# Designing a minibinder against Mini-ribonuclease 3

The target is Mini-ribonuclease 3 from Proteinivoraceae.

Target sequence: MEKNKLEQEVPVLALAFVGDAVYDTFIRSMLIKQGKVKPNLLHKRATLYNKAKAQSLAFLKILPFLNDKEKQIAMRGRNVKGNTIPKSATVKEYKNATGLEALIGYLHLARDINRLEEIMNTIVDIIEGEGVEMDYES

Starting binder: MKTLKELKEEYLRKIEEEKDPELKDDLAEGYAFLVWVGLTSSFSDEEYEEFFREHFKNAMDGVEYYYANQ

Predicted starting complex, target first:
């Protein structure tokens, strides 16, 4: 679907719905390709990237790298009405994670594969650099 | 129609008035993002005002939804 039609005709919450799956598929595929995680630990390792706190951190750090349209999609996802906030996340963490997923869903449905990979690799680098310190005190 | 300045002042007042610390923190972060977008994007003034108004409305609706689902 063309990018302009996606932005105008697809509800941003539907973009986040797709983006959740795209993000998770990317992470799981990455873990398998790397081959460094025992099968019984794959779910636990994937959760380090999938949890709202991690996605919220990535959202905050990728904003300067987004173009105007990408910022608009991410902000619409962040501010979408009707989200039920899980107890495991703060309001802003969940909203930021939703914004990130909306961006990922947008890029996927627009078939902007190179940009999607660039953004996903940046997200992974951010989480791995910051998630280690967040999960383990120095 | 309210000016962008008036919308910004109203948003800041809503942040100050919010008593739930998590919602207040979220509203403040949302405001900071809107300011950042305005500083770093090539919107016309009219386009940015419409963008700001949309997100302010969505933020207020989100607060209303949050309290309705407490």
């Amino acid at each position: 679907m063309e990018k302009n039609k996606l932005e105008q005709e697809v509800p941003v919450l539907a973009l986040a719905f797709v983006g959740d799956a795209v993000y998770d598929t990317f992470i799981r595929s990455m873990l398998i390709k790397q081959g460094k995680v025992k099968p019984n630990l794959l779910h636990k390792r994937a959760t380090l990237y999938n949890k709202a706190k991690a996605q919220s951190l990535a959202f905050l750090k990728i904003l300067p790298f987004l173009n105007d349209k990408e910022k608009q999609i991410a902000m619409r996802g962040r501010n979408v009405k009707g989200n039920t906030i899980p107890k495991s996340a703060t309001v802003k963490e969940y909203k930021n994670a939703t914004g990130l997923e909306a961006l990922i869903g947008y890029l996927h449905l627009a078939r902007d594969i190179n940009r999607l990979e660039e953004i996903m690799n940046t997200i992974v680098d951010i989480i791995e650099g910051e998630g280690v310190e967040m999960d383990y005190e120095s | 129609m309210k000016t962008l300045k008036e919308l910004k002042e109203e948003y800041l007042r809503k942040i100050e008035e919010e008593k739930d610390p998590e919602l207040k923190d979220d509203l403040a972060e949302g405001y900071a993002f809107l300011v950042w977008v305005g500083l770093t994007s090539s919107f016309s003034d009219e386009e940015y005002e419409e963008f700001f108004r949309e997100h302010f409305k969505n933020a207020m609706d989100g607060v209303e939804y949050y309290y309705a689902n407490q």

All structures and binding changes here are computed predictions rather than measurements.

## 1. Asp26Gln

Problem: Asp26, in binder helix 2, forms salt bridges with target Arg78 and Lys95 and rests against Val91 and Lys92. Does Asp26Gln reduce predicted affinity?

Solution: Yes, sharply, and the starting design remains the running best. The candidate cannot be placed reliably on the target, probably because neutral glutamine cannot replace those salt bridges.

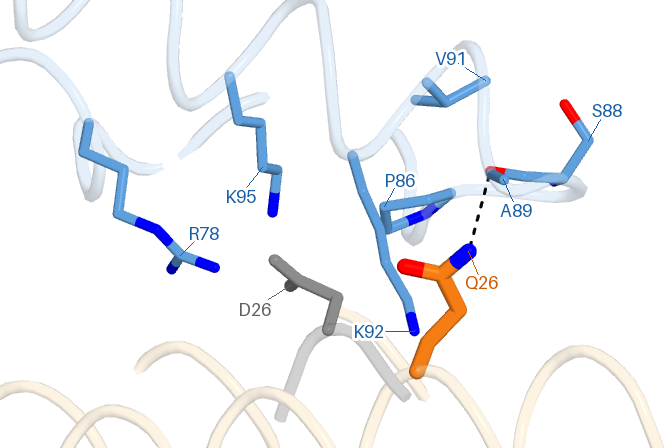
Asp26Gln, with the old side chain in gray, the new in orange, and target residues including Arg78 and Lys95 in blue. In every panel, a dashed line is a polar contact in that particular model; a bond that most other predictions lack is treated as absent in the text.

## 2. Asp26Arg

Problem: What does Asp26Arg, which reverses the binder's charge beside target Arg78 and Lys95, do to affinity?

Solution: It greatly reduces predicted affinity and is dropped. Again no reliable binding arrangement emerges. Both results suggest that this basic patch needs a negative partner.

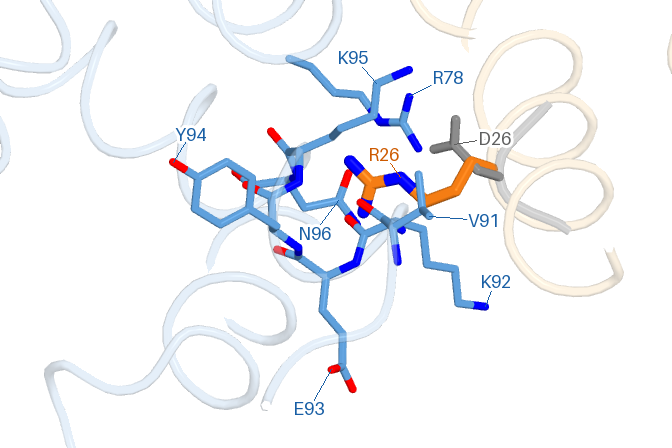
Asp26Arg, laid onto the earlier design's pose, near target Arg78, Lys92 and Lys95.

## 3. Phe33Leu

Problem: Phe33, in binder helix 2, contacts target Phe59, Leu60, Leu63, Met75 and Arg78. Is Phe33Leu something I'd regret ordering?

Solution: No, predicted binding improves greatly, making this the running best. Leucine keeps target Leu60, Met75 and Arg78, while binder Glu29 and Val37 now reach Leu60 and Met75, respectively. A smaller hydrophobic side chain may let the helix settle closer.

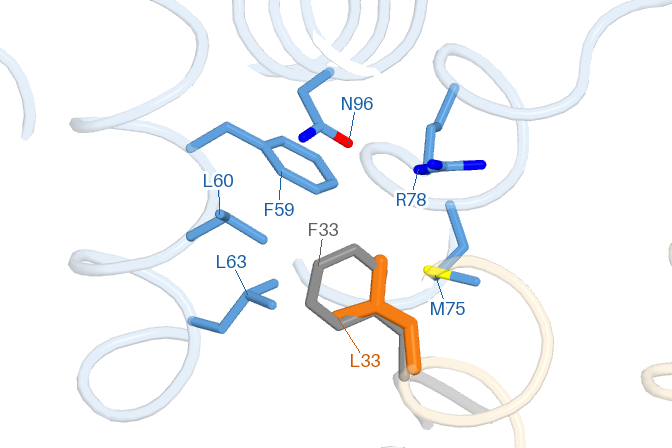
Phe33Leu among target Phe59, Leu60, Leu63, Met75 and Arg78.

## 4. Asp25Phe

Problem: Asp25, in binder helix 2, forms a salt bridge with target Lys92. Is Asp25Phe expected to keep, gain or lose binding?

Solution: It is expected to lose a great deal and is discarded. Phenylalanine only grazes Lys92, although binder Glu29 gains contact with it. A bulky nonpolar ring is probably a poor partner for the charged lysine.

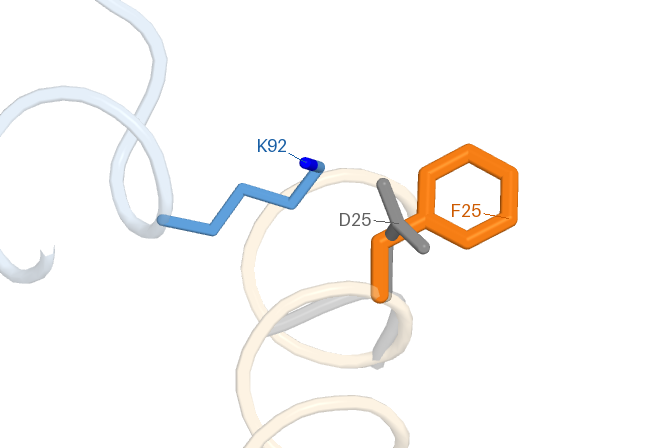
Asp25Phe beside target Lys92.

## 5. Phe43Met and His55Glu

Problem: Binder loop residue Phe43 touches target Gln72. His55, in binder helix 3, contacts target Met75 and Arg76 and hydrogen-bonds to Asn79. Do Phe43Met and His55Glu together affect binding?

Solution: They seem to: predicted binding improves, and both join the running best. Methionine keeps Gln72, while glutamate keeps Arg76 and the Asn79 bond but leaves Met75. Binder Glu22 gains a hydrogen bond to the backbone of target Val91. Negative charge near Arg76 may help, but this candidate cannot separate the substitutions.

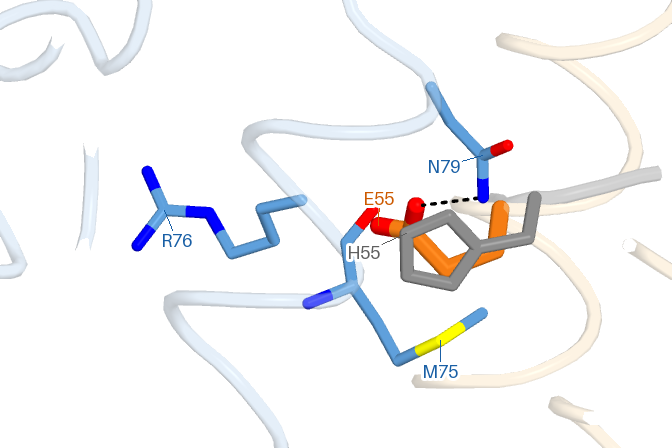
His55Glu near target Met75, Arg76 and Asn79.

## 6. Tyr65Glu

Problem: Tyr65, in binder helix 3, lies against target Gly82. Does Tyr65Glu reduce affinity?

Solution: No, predicted affinity stays about the same, and the running best keeps tyrosine. Glutamate touches target Lys81 and hydrogen-bonds to the Gly82 backbone, perhaps compensating for the missing ring.

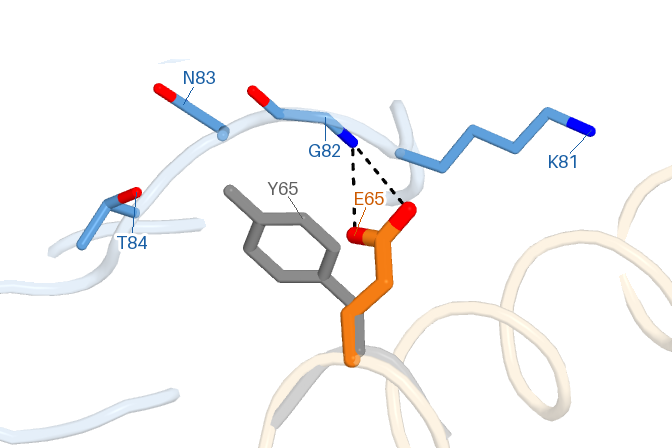
Tyr65Glu beside target Lys81 and Gly82.

## 7. Asn58Phe and Tyr65Phe

Problem: In binder helix 3, Asn58 touches target Asn79 and Tyr65 touches target Gly82. What do Asn58Phe and Tyr65Phe do to affinity?

Solution: They reduce predicted affinity, so neither is kept. Phe58 adds target Arg76, and Phe65 adds target Lys81. Binder Glu54 gains a salt bridge to Arg76, but binder Ser41 and Tyr66 lose target Asp68 and Val91, respectively. Those losses may matter, though neither substitution can be blamed individually.

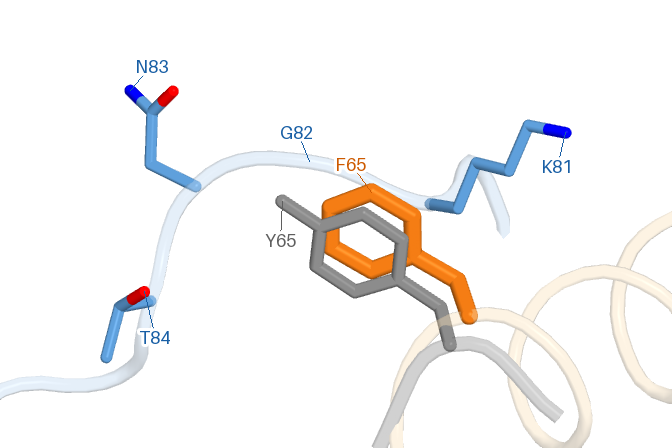
Tyr65Phe beside target Lys81 and Gly82.

## 8. Asn58Tyr

Problem: Would I regret ordering Asn58Tyr alone, at the binder position that touches target Asn79?

Solution: Probably; predicted binding gets worse, so asparagine stays. Tyrosine touches target Arg76 and Asn79, and binder Glu54 and Glu55 gain salt bridges to Arg76. These added contacts do not explain the decline.

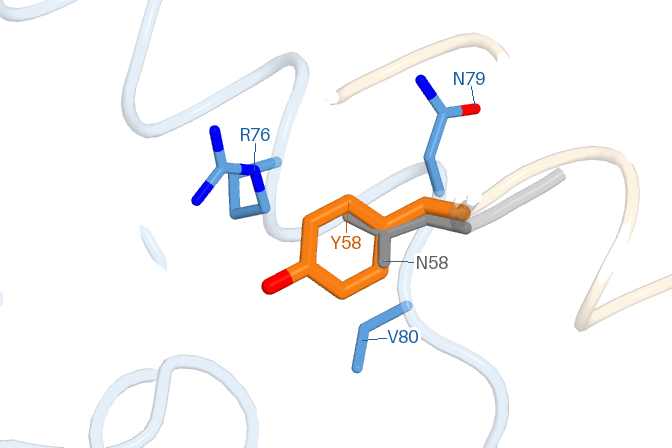
Asn58Tyr near target Arg76, Asn79 and Val80.

## 9. Leu34Met

Problem: Leu34, in binder helix 2, rests on target Met75. Should Leu34Met keep, gain or lose binding?

Solution: It is predicted to keep about the same binding and is not adopted. Methionine also contacts Met75, suggesting that either hydrophobic side chain serves.

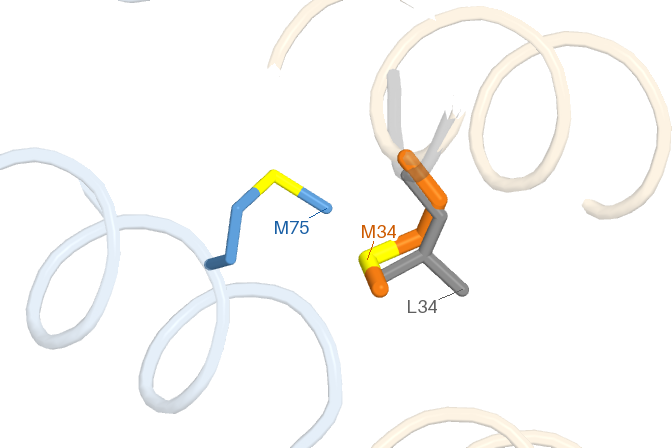
Leu34Met beside target Met75.

## 10. Glu55His

Problem: Binder Glu55 touches target Arg76 and hydrogen-bonds to Asn79. Does the reversion Glu55His affect binding?

Solution: It seems to: predicted binding weakens, so glutamate stays. Histidine keeps both partners and regains target Met75, but binder Glu22 loses its bond to target Val91, and binder Ser41 leaves target Asp68. This isolates a benefit of Glu55, plausibly its charge near Arg76.

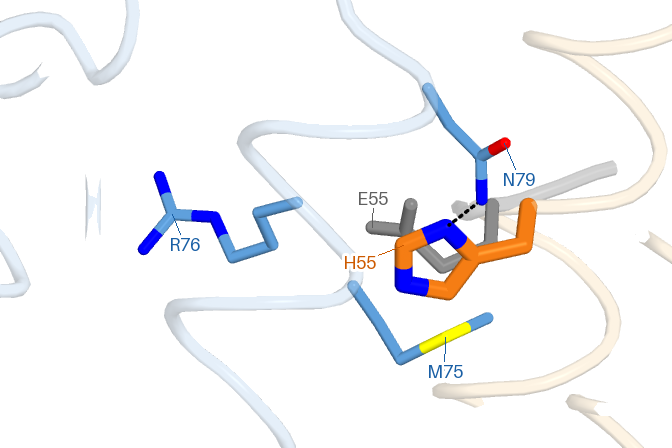
Glu55His near target Met75, Arg76 and Asn79.

## 11. Trp36Gln

Problem: Trp36, in binder helix 2, contacts target Leu63, Pro64 and Lys71. Does Trp36Gln reduce affinity?

Solution: No, it raises predicted affinity and joins the running best. Glutamine touches only Pro64, while binder Leu33 and Val37 now reach Leu63. Removing the bulky ring may let these neighbors fit better, outweighing losses that include binder Glu29's salt bridge to target Arg78.

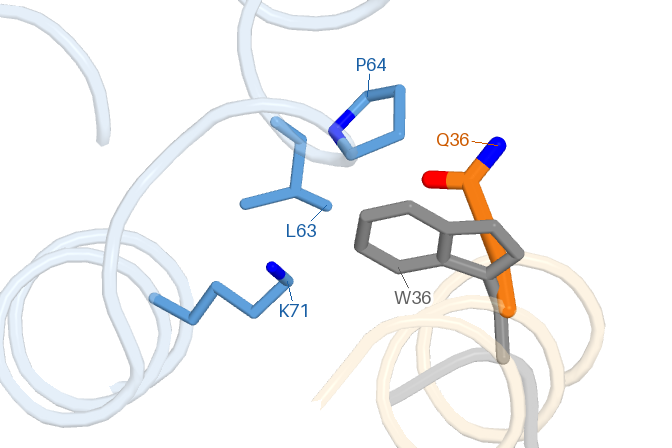
Trp36Gln near target Leu63, Pro64 and Lys71.

## 12. Asp25Ser

Problem: Binder Asp25 still pairs with target Lys92. What does Asp25Ser do to affinity?

Solution: It leaves predicted affinity about the same, and aspartate stays. Serine hydrogen-bonds to Lys92. Taken with the phenylalanine result, this suggests that a small polar partner suffices, even without charge.

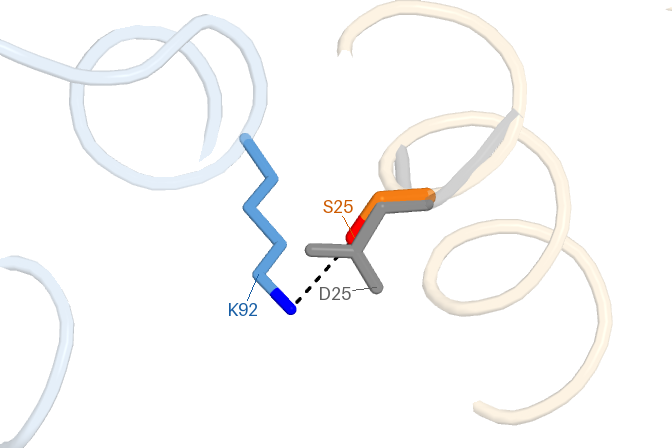
Asp25Ser beside target Lys92.

## 13. Gly62Glu

Problem: Gly62, in binder helix 3, scarcely reaches target Lys81. Is Gly62Glu a substitution I'd regret?

Solution: Probably; modelled binding gets worse, and glycine stays. Glutamate forms a salt bridge with target Lys95, so the contacts offer no clear explanation. It might compete with binder Asp26 for that lysine.

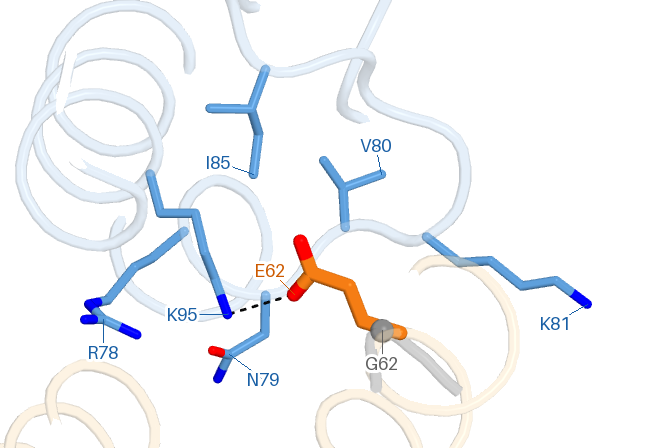
Gly62Glu near target Arg78, Lys81 and Lys95.

## 14. Glu29Tyr and Leu33Met

Problem: In binder helix 2, Glu29 touches target Leu60, forms a salt bridge with Lys92 and hydrogen-bonds to Asn96. Binder Leu33 contacts target Leu60, Leu63, Met75 and Arg78. Should Glu29Tyr with Leu33Met keep, gain or lose binding?

Solution: A large loss is predicted, and neither is kept. Tyrosine adds Arg78 but gives up the salt bridge, while methionine loses Arg78. Crowding is a possible cause, but the substitutions' separate effects are unknown.

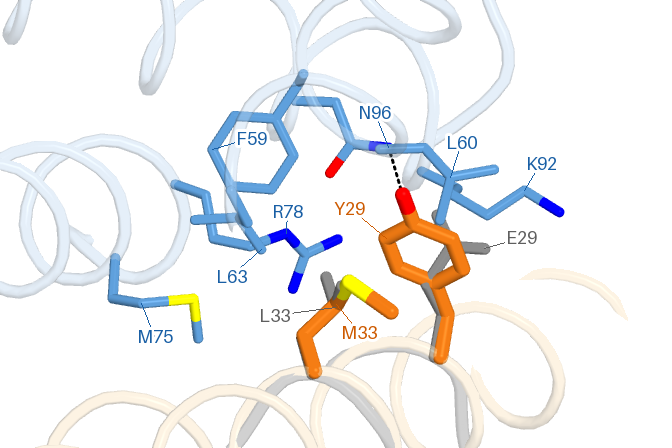
Glu29Tyr and Leu33Met among target Leu60, Met75, Arg78, Lys92 and Asn96.

## 15. Glu29Gln

Problem: Glu29Gln neutralizes the binder residue facing target Leu60, Lys92 and Asn96. Does it affect binding?

Solution: It doesn't appear to in the prediction, and glutamate stays. Glutamine preserves the packing and the Asn96 hydrogen bond, so the salt bridge seems dispensable.

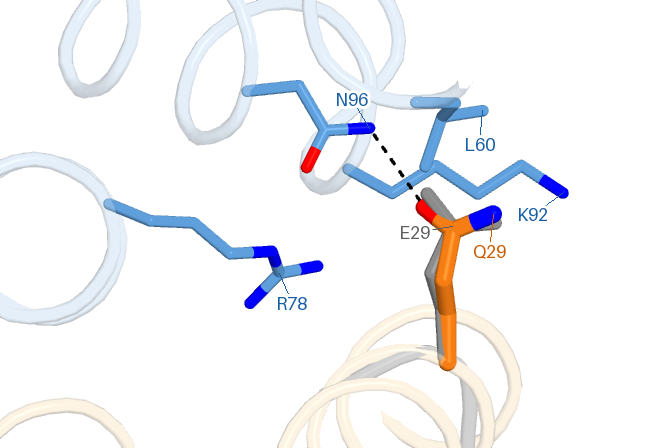
Glu29Gln near target Leu60, Lys92 and Asn96.

## 16. Glu22Gln

Problem: Glu22, in binder helix 2, touches target Thr90 and Val91 and hydrogen-bonds to the latter's backbone. Does Glu22Gln reduce affinity?

Solution: No, predicted affinity is essentially unchanged, and the running best stands. Glutamine makes the same contacts, which apparently need no charge.

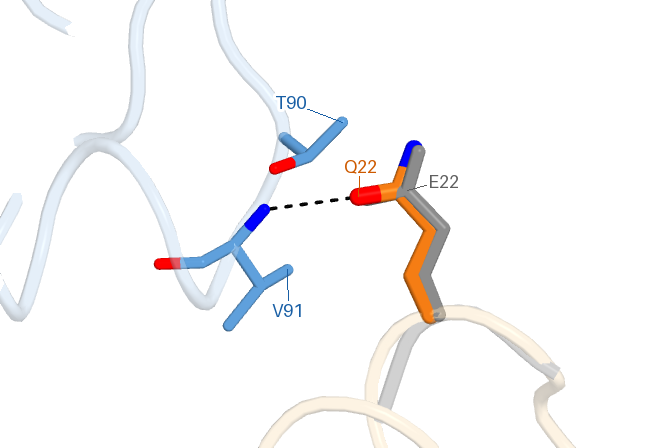
Glu22Gln beside target Thr90 and Val91.

## 17. Met43His

Problem: Binder loop residue Met43 lies against target Asp68 and Gln72, and its backbone hydrogen-bonds to Asp68. Does Met43His affect binding?

Solution: It seems to: predicted binding weakens, so methionine stays. Histidine only brushes Asp68 and leaves Gln72. Binder Thr40, Ser41 and Ser42 gain hydrogen bonds, but these apparently cannot replace the lost packing.

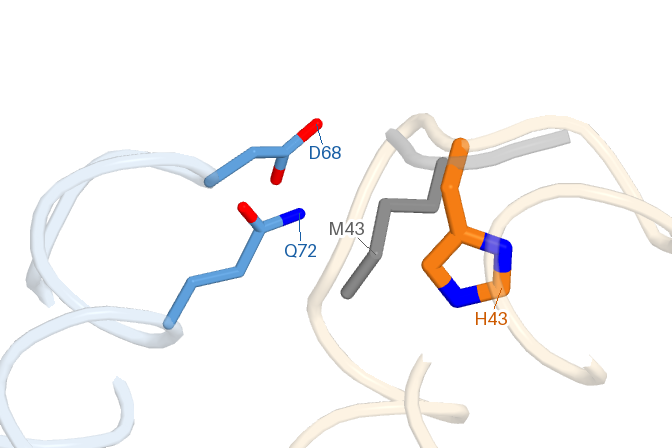
Met43His near target Asp68 and Gln72.

## What the target wants from a binder

The best design carries Phe33Leu, Trp36Gln, Phe43Met and His55Glu. It is predicted to bind far better than the start, with a confidently modelled interface.

Final binder: MKTLKELKEEYLRKIEEEKDPELKDDLAEGYALLVQVGLTSSMSDEEYEEFFREEFKNAMDGVEYYYANQ

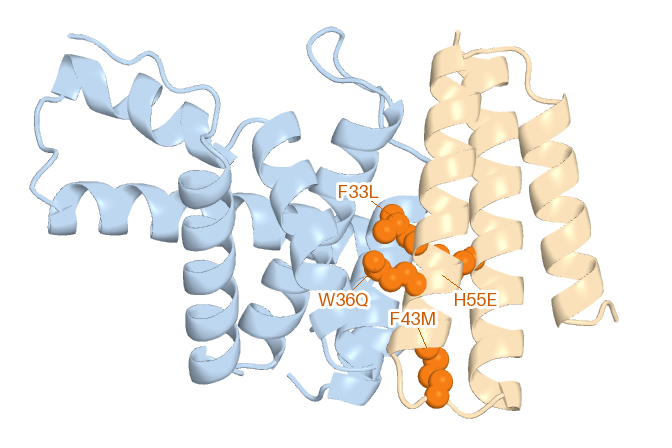
The final complex, with the target in pale blue, the binder in pale orange and the changed side chains as orange spheres.

In binder helix 2, the predictions favor aspartate at 26, facing target Arg78 and Lys95. They prefer leucine to phenylalanine at 33, against the target's hydrophobic Leu60, Leu63 and Met75, and glutamine to tryptophan at 36. Position 25 suits a small polar residue, 22 and 29 accept glutamate or glutamine, and 34 accepts leucine or methionine.

Elsewhere in the binder, they favor glutamate at 55 beside target Arg76, and a side chain at 43, such as methionine, that reaches target Gln72. Position 65 tolerates tyrosine or glutamate.

The predictions argue against removing the negative charge at 26, and against phenylalanine at 25, histidine at 43, tyrosine at 58 and glutamate at 62. They also disfavor pairing Tyr29 with Met33, or Phe58 with Phe65, in the binder. Extra contacts alone are a poor guide here: two gains in predicted binding come from making a side chain smaller.